The target is a DUF3024 domain-containing protein from Paenibacillus.

Target sequence: MDDFTKKRIQKIMNNYTENALPEHIKSQIKVGYKIRGNNVTLFQERQAFRSDQWVQLPIAQFRLAENVWKVYWQDSKNKWHFVDDIEPSENFEAQLEIVNNGHNGVFMLY

Starting nanobody (VHH), numbered sequentially along the chain: QVQLVESGGGLVQAGGTLKLSCAASGSTSNINYMAWYRQAPGKQRELVASILLNGLTYYADSVKGRFTISKDNAENTLYLRMNSLKPEDTAVYYCKARVLRGVGFADYWGQGTQVTVSS

The two are predicted to dock like this:
């Protein structure tokens, strides 16, 4: 994606990941994101039971193609699937809101 | 917009029990978490308890084991069950909801309900 779009997405995702959880819970659960090419991947991270190690669990992936964002979920075999009842949209924030609300349990939220 | 209305406060003797309610209305589907805060006279507002979408809860050390936060999603109502109340629990208790709106988050607060614990 171009530099303008990337910086805009970074601002949105920085704000989302910093503010989605109460500060007091962040010792147990973290939320982060990664941008790679045209893909924005939203993660949660949980501390492994009785361990100092953190486990990263993908929540959703937003893919930019033909000026629209498509939303994907990841199955138990780490394969990504398009969520066909979420319409592709130019509005990234709208797609993020759908994911944040869980979309009838499709997204494994924190 | 989200509207929050607290109820259930009052005067109670030490060792007593109260149950606070916070009825939420409006655009409640975008709530990321809800929480109870309290503010005693001359003190800063402090977090008492919070509950996430997945039901995970947090409690301040001063109330842990005595207070229970819960939410009824069908009724859009947040609760705080307060047992073994102490005079130091005396405060105005506020309900908070943090909502994702477009590009950012907005916080909504109730008007508060007074809890007074006499010795």
């Amino acid at each position: 994606m171009d530099d303008f779009t990337k910086k805009r997405i970074q601002k949105i995702m920085n704000n989302y990941t910093e503010n989605a959880l109460p500060e007091h819970i962040k010792s147990q659960i973290k939320v982060g994101y990664k941008i790679r090419g045209n893909n924005v991947t939203l993660f949660q991270e949980r501390q492994a039971f009785r361990s100092d190690q953190w486990v990263q669990l993908p929540i959703a992936q937003f893919r930019l193609a033909e000026n629209v964002w498509k939303v994907y979920w990841q199955d138990s075999k780490n394969k990504w699937h398009f969520v066909d009842d979420i319409e592709p949209s130019e509005n990234f924030e709208a797609q993020l809101e759908i994911v944040n609300n869980g979309h009838n349990g499709v997204f494994m939220l924190y | 917009q989200v509207q929050l209305v607290e109820s259930g406060g009052g005067l109670v003797q030490a060792g007593g029990t109260l149950k606070l309610s916070c009825a939420a209305s409006g655009s409640t589907s975008n709530i990321n978490y809800m929480a109870w805060y309290r503010q005693a006279p001359g003190k800063q507002r402090e977090l008492v308890a919070s509950i996430l979408l997945n039901g995970l809860t947090y409690y301040a050390d001063s109330v842990k084991g005595r207070f229970t936060i819960s939410k009824d999603n069908a009724e859009n109502t947040l609760y705080l069950r307060m047992n073994s109340l102490k005079p130091e629990d005396t405060a105005v208790y506020y309900c908070k909801a943090r909502v994702l709106r477009g590009v950012g988050f907005a916080d909504y607060w109730g008007q508060g309900t007074q809890v007074t614990v006499s010795s």

Nothing here is measured in a lab: the structures and the effect of each edit are computed predictions.

## Variant 1: L52I/V103T

Against the starting design, our first template, L52I/V103T is predicted to be better. In CDR2, the binder's I52 lies against target L21, P22 and I25, as leucine did. In CDR3, T103 keeps a backbone hydrogen bond to target N15 and contact with E93, and also reaches I12.

Nearby, binder S50 now meets target P22, while binder N54 loses a hydrogen bond to the backbone of target Y110. Closer packing may explain the gain, but neither edit can be credited alone. Both are carried forward.

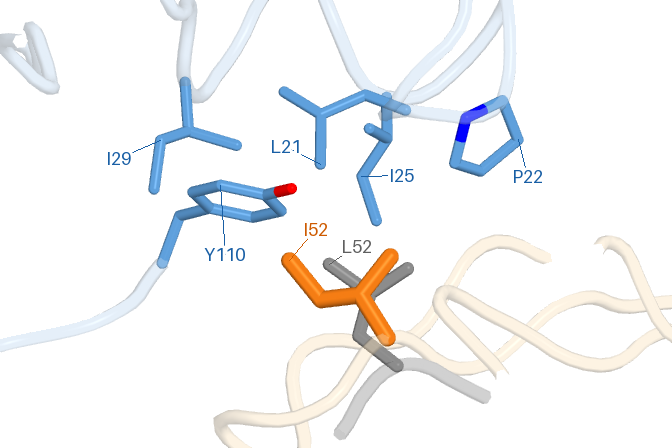
L52I beside target L21, P22, I25, I29 and Y110, with the old side chain gray, the new one orange and target residues blue. Each close-up shows one of several predicted models, with close polar atoms joined by dashes; some don't hold up in repeat predictions, and the text doesn't count them.

## Variant 2: L100F

The predicted verdict on L100F is a gain. This CDR3 position already rests on target Y16, E97 and N100, and phenylalanine extends the contact to L96. The larger ring probably fills this helical surface more completely. Binder N30 also gains a hydrogen bond to target E97, although binder T103 loses its contacts. L100F joins the template.

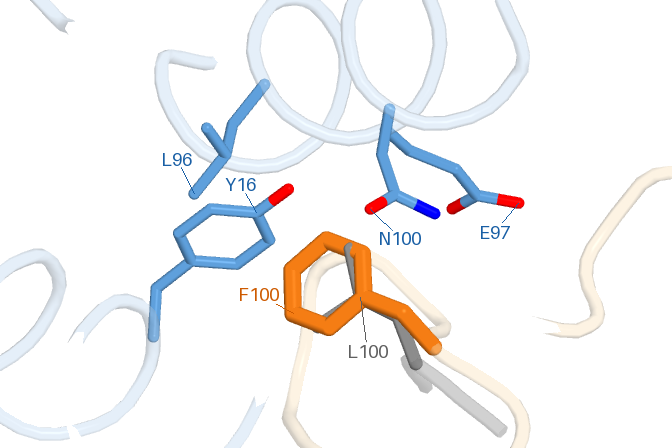
L100F with target Y16, L96, E97 and N100.

## Variant 3: R98Y

The R98Y binder is predicted to bind more weakly than the template. Tyrosine preserves this CDR3 position's hydrogen bond to the backbone of target N19, but its neighbors shift. Binder Y33 leaves target A20 and L21, and binder N30 loses its bond to target N101, while binder S50 gains one to target H24. A rigid ring may fit less easily here than a flexible chain, so R98 stays.

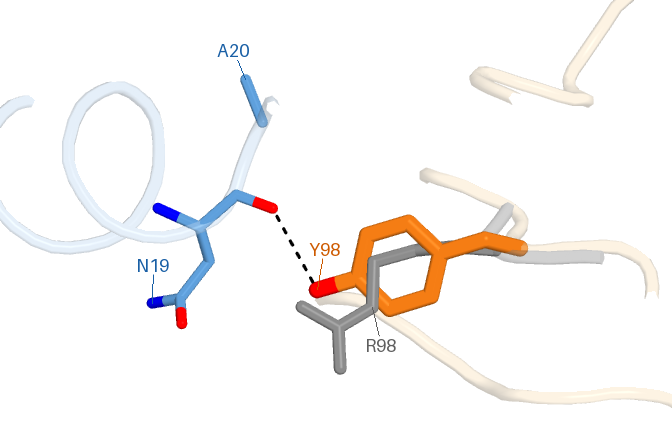
R98Y with target N19 and A20.

## Variant 4: N30Y

Predicted affinity is maintained after N30Y. In CDR1, the binder's asparagine hydrogen-bonds to target E97 and N101, whereas tyrosine simply lies against them. Trading polar bonds for packing appears to be an even exchange, and the template keeps N30.

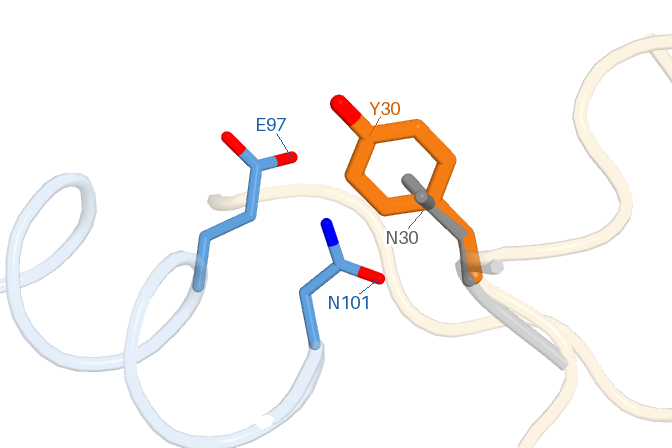
N30Y with target E97 and N101.

## Variant 5: N30H/Y33V

Per the model, N30H/Y33V probably lowers affinity. Binder H30 gives up the asparagine's bonds to target E97 and N101, but packs against N100 and N101 and bonds to their backbone. Also in CDR1, Y33 spans target A20, L21 and P22, while the shorter valine reaches only P22. Binder S50 loses its own contact with that proline.

Since position 30 accepts tyrosine, reduced coverage at 33 is the likelier cause, though it is not tested alone. Neither edit is kept.

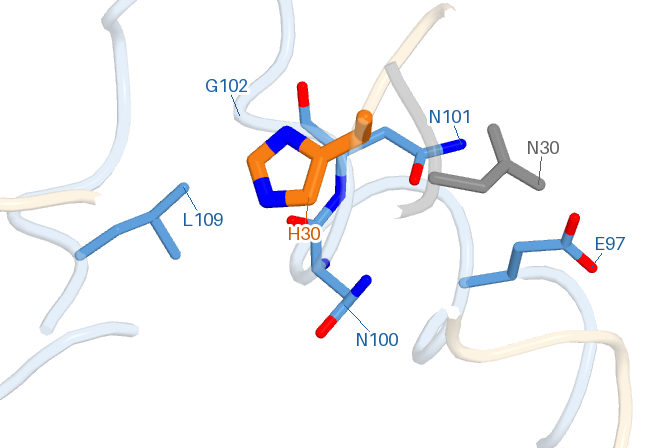
N30H with target E97, N100, N101, G102 and L109.

## Variant 6: L53E

With L53E in place, the binder is expected to bind as before. The CDR2 leucine only grazes target L109 and Y110, and glutamate only grazes Y110. Binder N30 loses its bond to target N101, and binder I52 its contact with target I29. Neither side chain at 53 engages the target much, which may explain the tie. The template is unchanged.

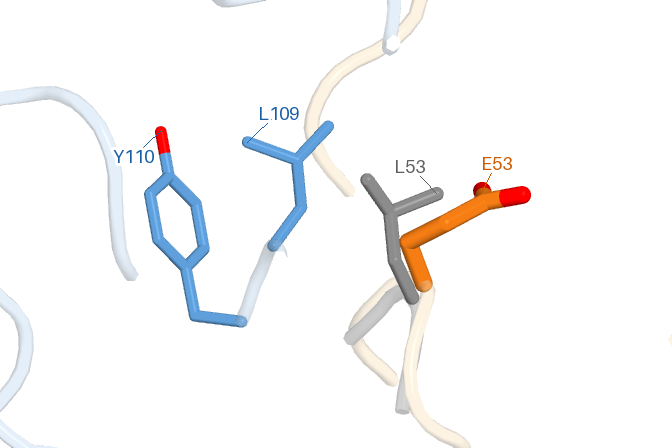
L53E with target L109 and Y110.

## Variant 7: L56H/F105S

Relative to the template, L56H/F105S is predicted to be far worse. In CDR2, L56 covers target I25, Q28 and I29, but histidine retains only I29. In CDR3, F105 lies across target Y16, N19 and A20, but serine retains only N19. Binder N32 also loses a hydrogen bond to target Y110, while binder N54 regains one to its backbone.

Thinning two hydrophobic contacts at once plausibly causes the loss, though each edit's share is unknown. Both are dropped.

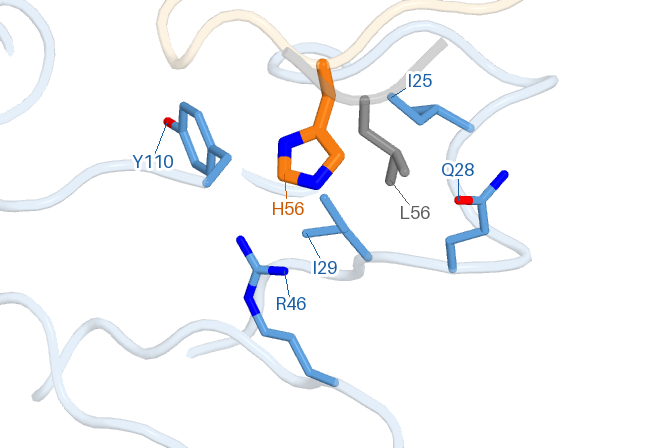
L56H with target I25, Q28, I29, R46 and Y110.

## Variant 8: L53R

For L53R, the computed verdict is a gain. Where leucine made only glancing contact, arginine hydrogen-bonds to both the side chain and the backbone of target N100 and packs against L109. Its length and hydrogen-bond donors probably let it use partners that leucine and glutamate cannot.

Binder I52 trades target I29 for Y110, and binder N30 and N32 lose their bonds to target N101 and Y110, respectively. L53R enters the template.

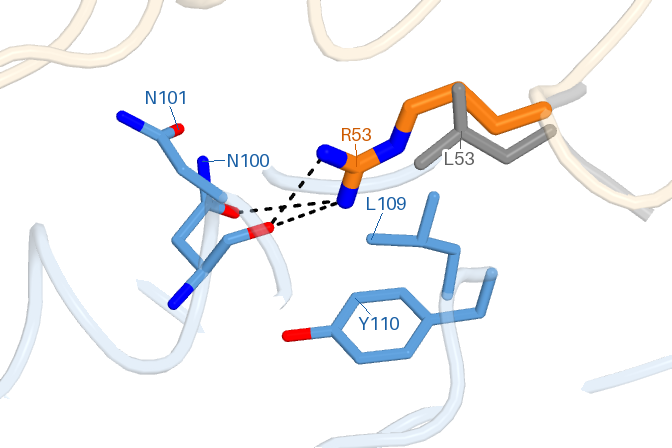
L53R with target N100, N101, L109 and Y110.

## Variant 9: G102N/F105S

The G102N/F105S binder is predicted to bind about as strongly as the template. Binder S105 again gives up target Y16 and A20. Binder N102 keeps glycine's backbone bond to target E97 and adds contact with E93, while neighboring binder R101 now packs against E97.

These additions may offset the missing ring, or F105 may matter less than variant 7 suggests. Neither edit is adopted.

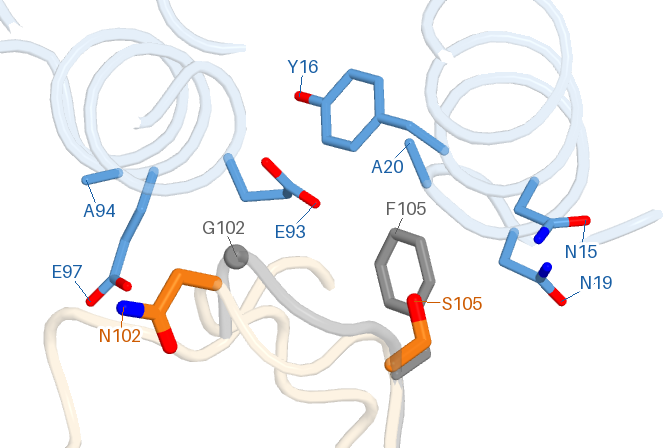
G102N/F105S with target N15, Y16, N19, A20, E93, A94 and E97.

## Variant 10: N32G

After N32G, modelled affinity holds steady. Removing this CDR1 side chain removes a hydrogen bond to target N100, and binder R98 loses one to target N19. Such bonds may be worth little overall, since polar groups can bond to water instead. The template retains N32.

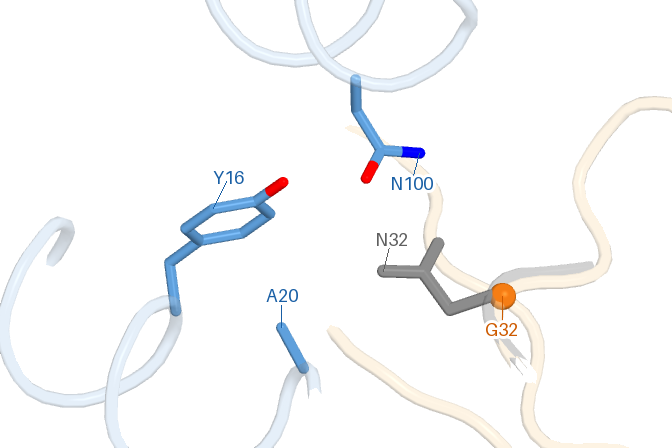
N32G with target Y16, A20 and N100.

## Variant 11: S29H/Y58F

According to the model, S29H/Y58F probably does not alter affinity. In CDR1, binder position 29 only brushes target N101 with either side chain. In CDR2, F58 rests on target H24 as tyrosine does, suggesting that the hydroxyl is dispensable. Neither edit is carried forward.

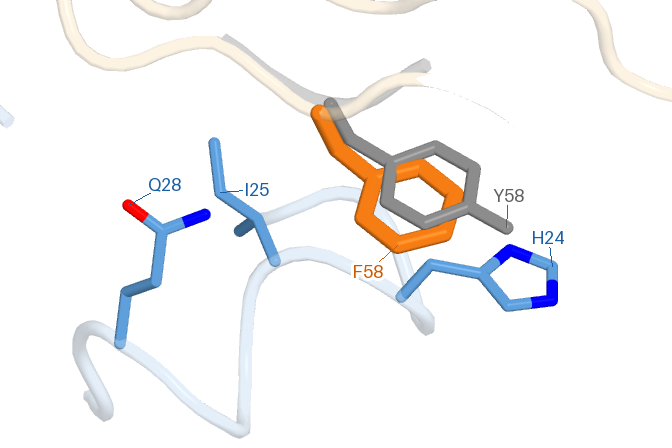
Y58F with target H24, I25 and Q28.

## Variant 12: R53L/F105V

Carrying R53L/F105V, the binder is expected to bind far more loosely. Restoring leucine at 53 removes arginine's bonds to target N100, and V105 touches target N19 without reaching Y16 or A20. Binder T57, R98 and F100 also lose contacts, while binder N30, N32 and L56 recover earlier ones.

Undoing the gain of variant 8 should account for part of the drop, and the missing ring at 105 may add to it. The template keeps R53 and F105.

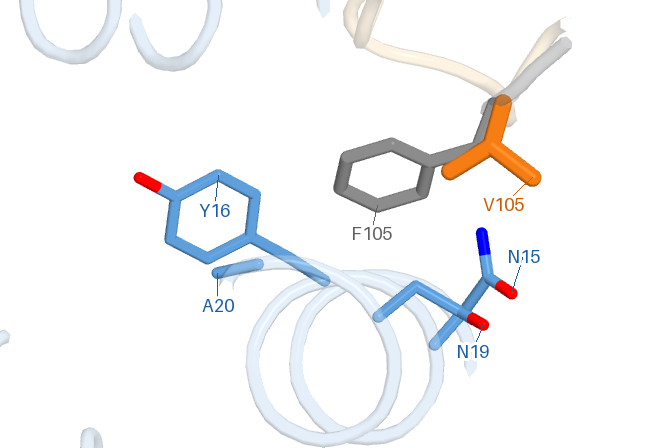
F105V with target N15, Y16, N19 and A20.

## Variant 13: Y58I

Compared with the template, Y58I is predicted to be equivalent. Isoleucine still packs against target H24, although binder L56 slips off target I25. Position 58 therefore seems not to need an aromatic ring. Y58 stays.

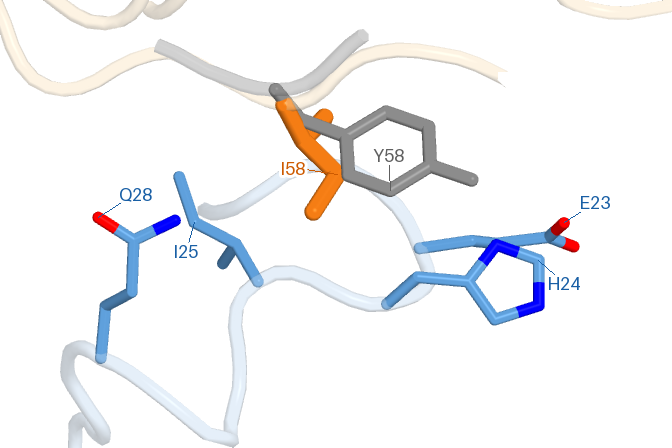
Y58I with target E23, H24, I25 and Q28.

## Variant 14: I52Y

The prediction for I52Y is neutral. Tyrosine keeps the contacts with target L21, P22 and I25, loses Y110 and hydrogen-bonds to H24, as binder S50 now does too. Meanwhile, binder Y33 comes off target A20 and L21, and S50 comes off target P22. The new bonds may just balance the displaced packing, and I52 is retained.

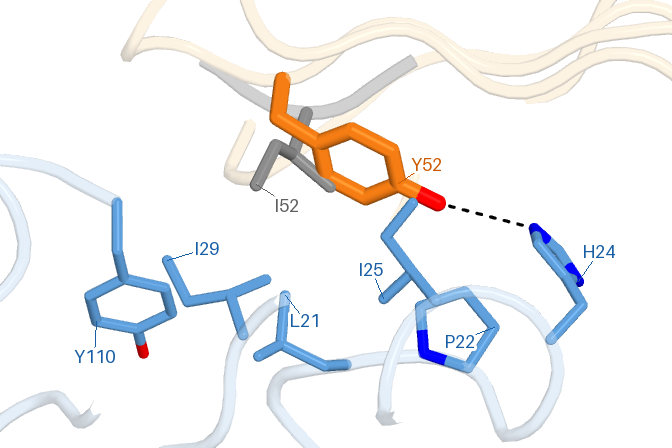
I52Y with target L21, P22, H24, I25, I29 and Y110.

## Variant 15: S50V

The S50V binder is expected to bind as strongly as the template. Valine sits against target P22 just as the CDR2 serine does, and binder R98 loses a bond to target N19. The more hydrophobic side chain finds no new partner, which may be why it adds nothing. S50 remains.

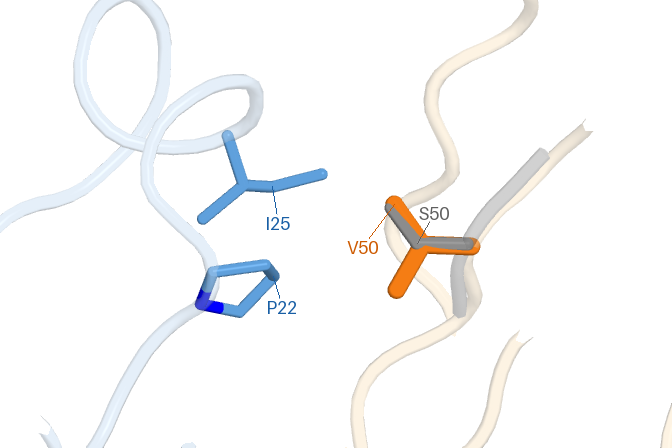
S50V with target P22 and I25.

## Variant 16: R98K

With R98K, predicted affinity stays level. Arginine bonds to both the backbone and the side chain of target N19, while lysine hardly reaches that residue. Read alongside R98Y, which keeps a bond yet fares worse, this suggests that fitting among neighbors matters more here than the bonds do. The template keeps R98.

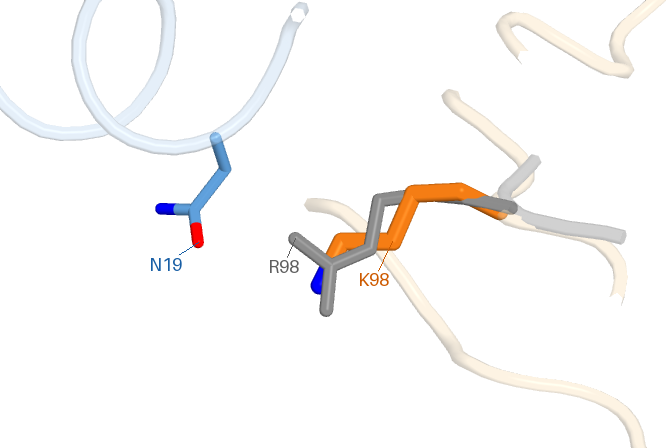
R98K with target N19.

## Variant 17: N30G

The model suggests that N30G leaves affinity unchanged. Glycine loses the hydrogen bond to target E97 and only skims N100 and N101. The salt bridge between binder R101 and target E97 also disappears. With both tyrosine and glycine tolerated, position 30 appears to contribute little. The edit is not kept.

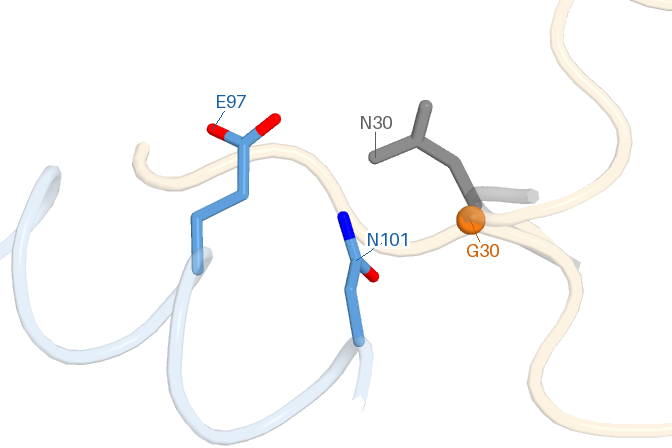
N30G with target E97 and N101.

## Variant 18: L56R

Once L56R is introduced, the binder is predicted to bind as before. Arginine keeps contact with target I29, loses I25 and brings its positive charge close to target R46. Both changes look unfavorable, so the contacts do not explain the tie. L56 stays.

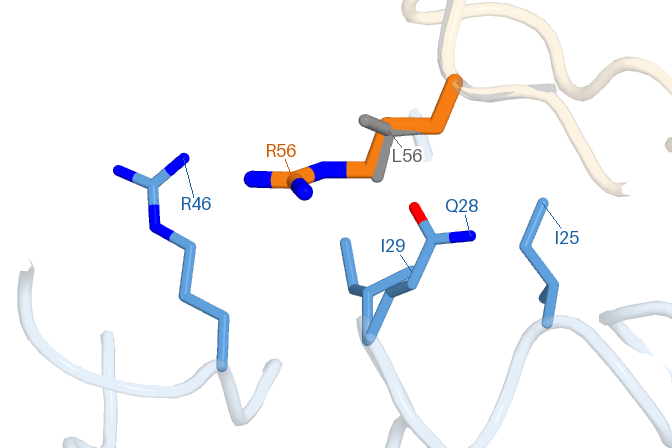
L56R with target I25, Q28, I29 and R46.

## What the target wants

The best design is variant 8, which carries L52I/L53R/L100F/V103T. It is predicted to bind far better than the starting nanobody, with a confidently modelled interface.

Final sequence: QVQLVESGGGLVQAGGTLKLSCAASGSTSNINYMAWYRQAPGKQRELVASIIRNGLTYYADSVKGRFTISKDNAENTLYLRMNSLKPEDTAVYYCKARVFRGTGFADYWGQGTQVTVSS

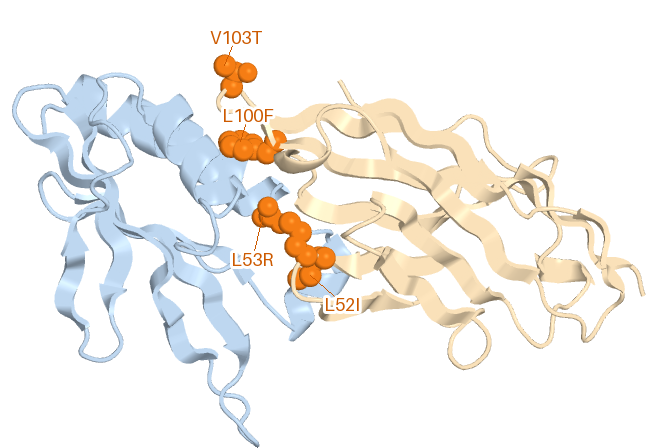
The final complex, with the target pale blue, the binder pale orange and the side chains that differ from the start as orange spheres.

The predictions most clearly favor two features, each supported by a single edit. One is an aromatic ring at binder position 100, covering target Y16, L96, E97 and N100. The other is arginine at binder position 53, long enough to donate hydrogen bonds to target N100.

Around these, the predictions favor broad packing: binder Y33 over target A20, L21 and P22, a bulky residue such as I52 over target L21, P22 and I25, and binder F105 over target Y16, N19 and A20. The evidence for Y33 and F105 comes only from paired edits, and one pair loses the ring at 105 without a predicted cost. Likewise, I52 and T103 are favored only as a pair, and T103 has no steady contact in the final model.

Binder positions 30, 32, 50 and 58 tolerate substitution, as does 56 with arginine, and several individual hydrogen bonds appear dispensable. The changes to avoid, according to the predictions, are tyrosine in place of the flexible basic residue at 98, giving up R53, and the pairs N30H/Y33V, L56H/F105S and R53L/F105V, each of which strips an aromatic ring from the interface.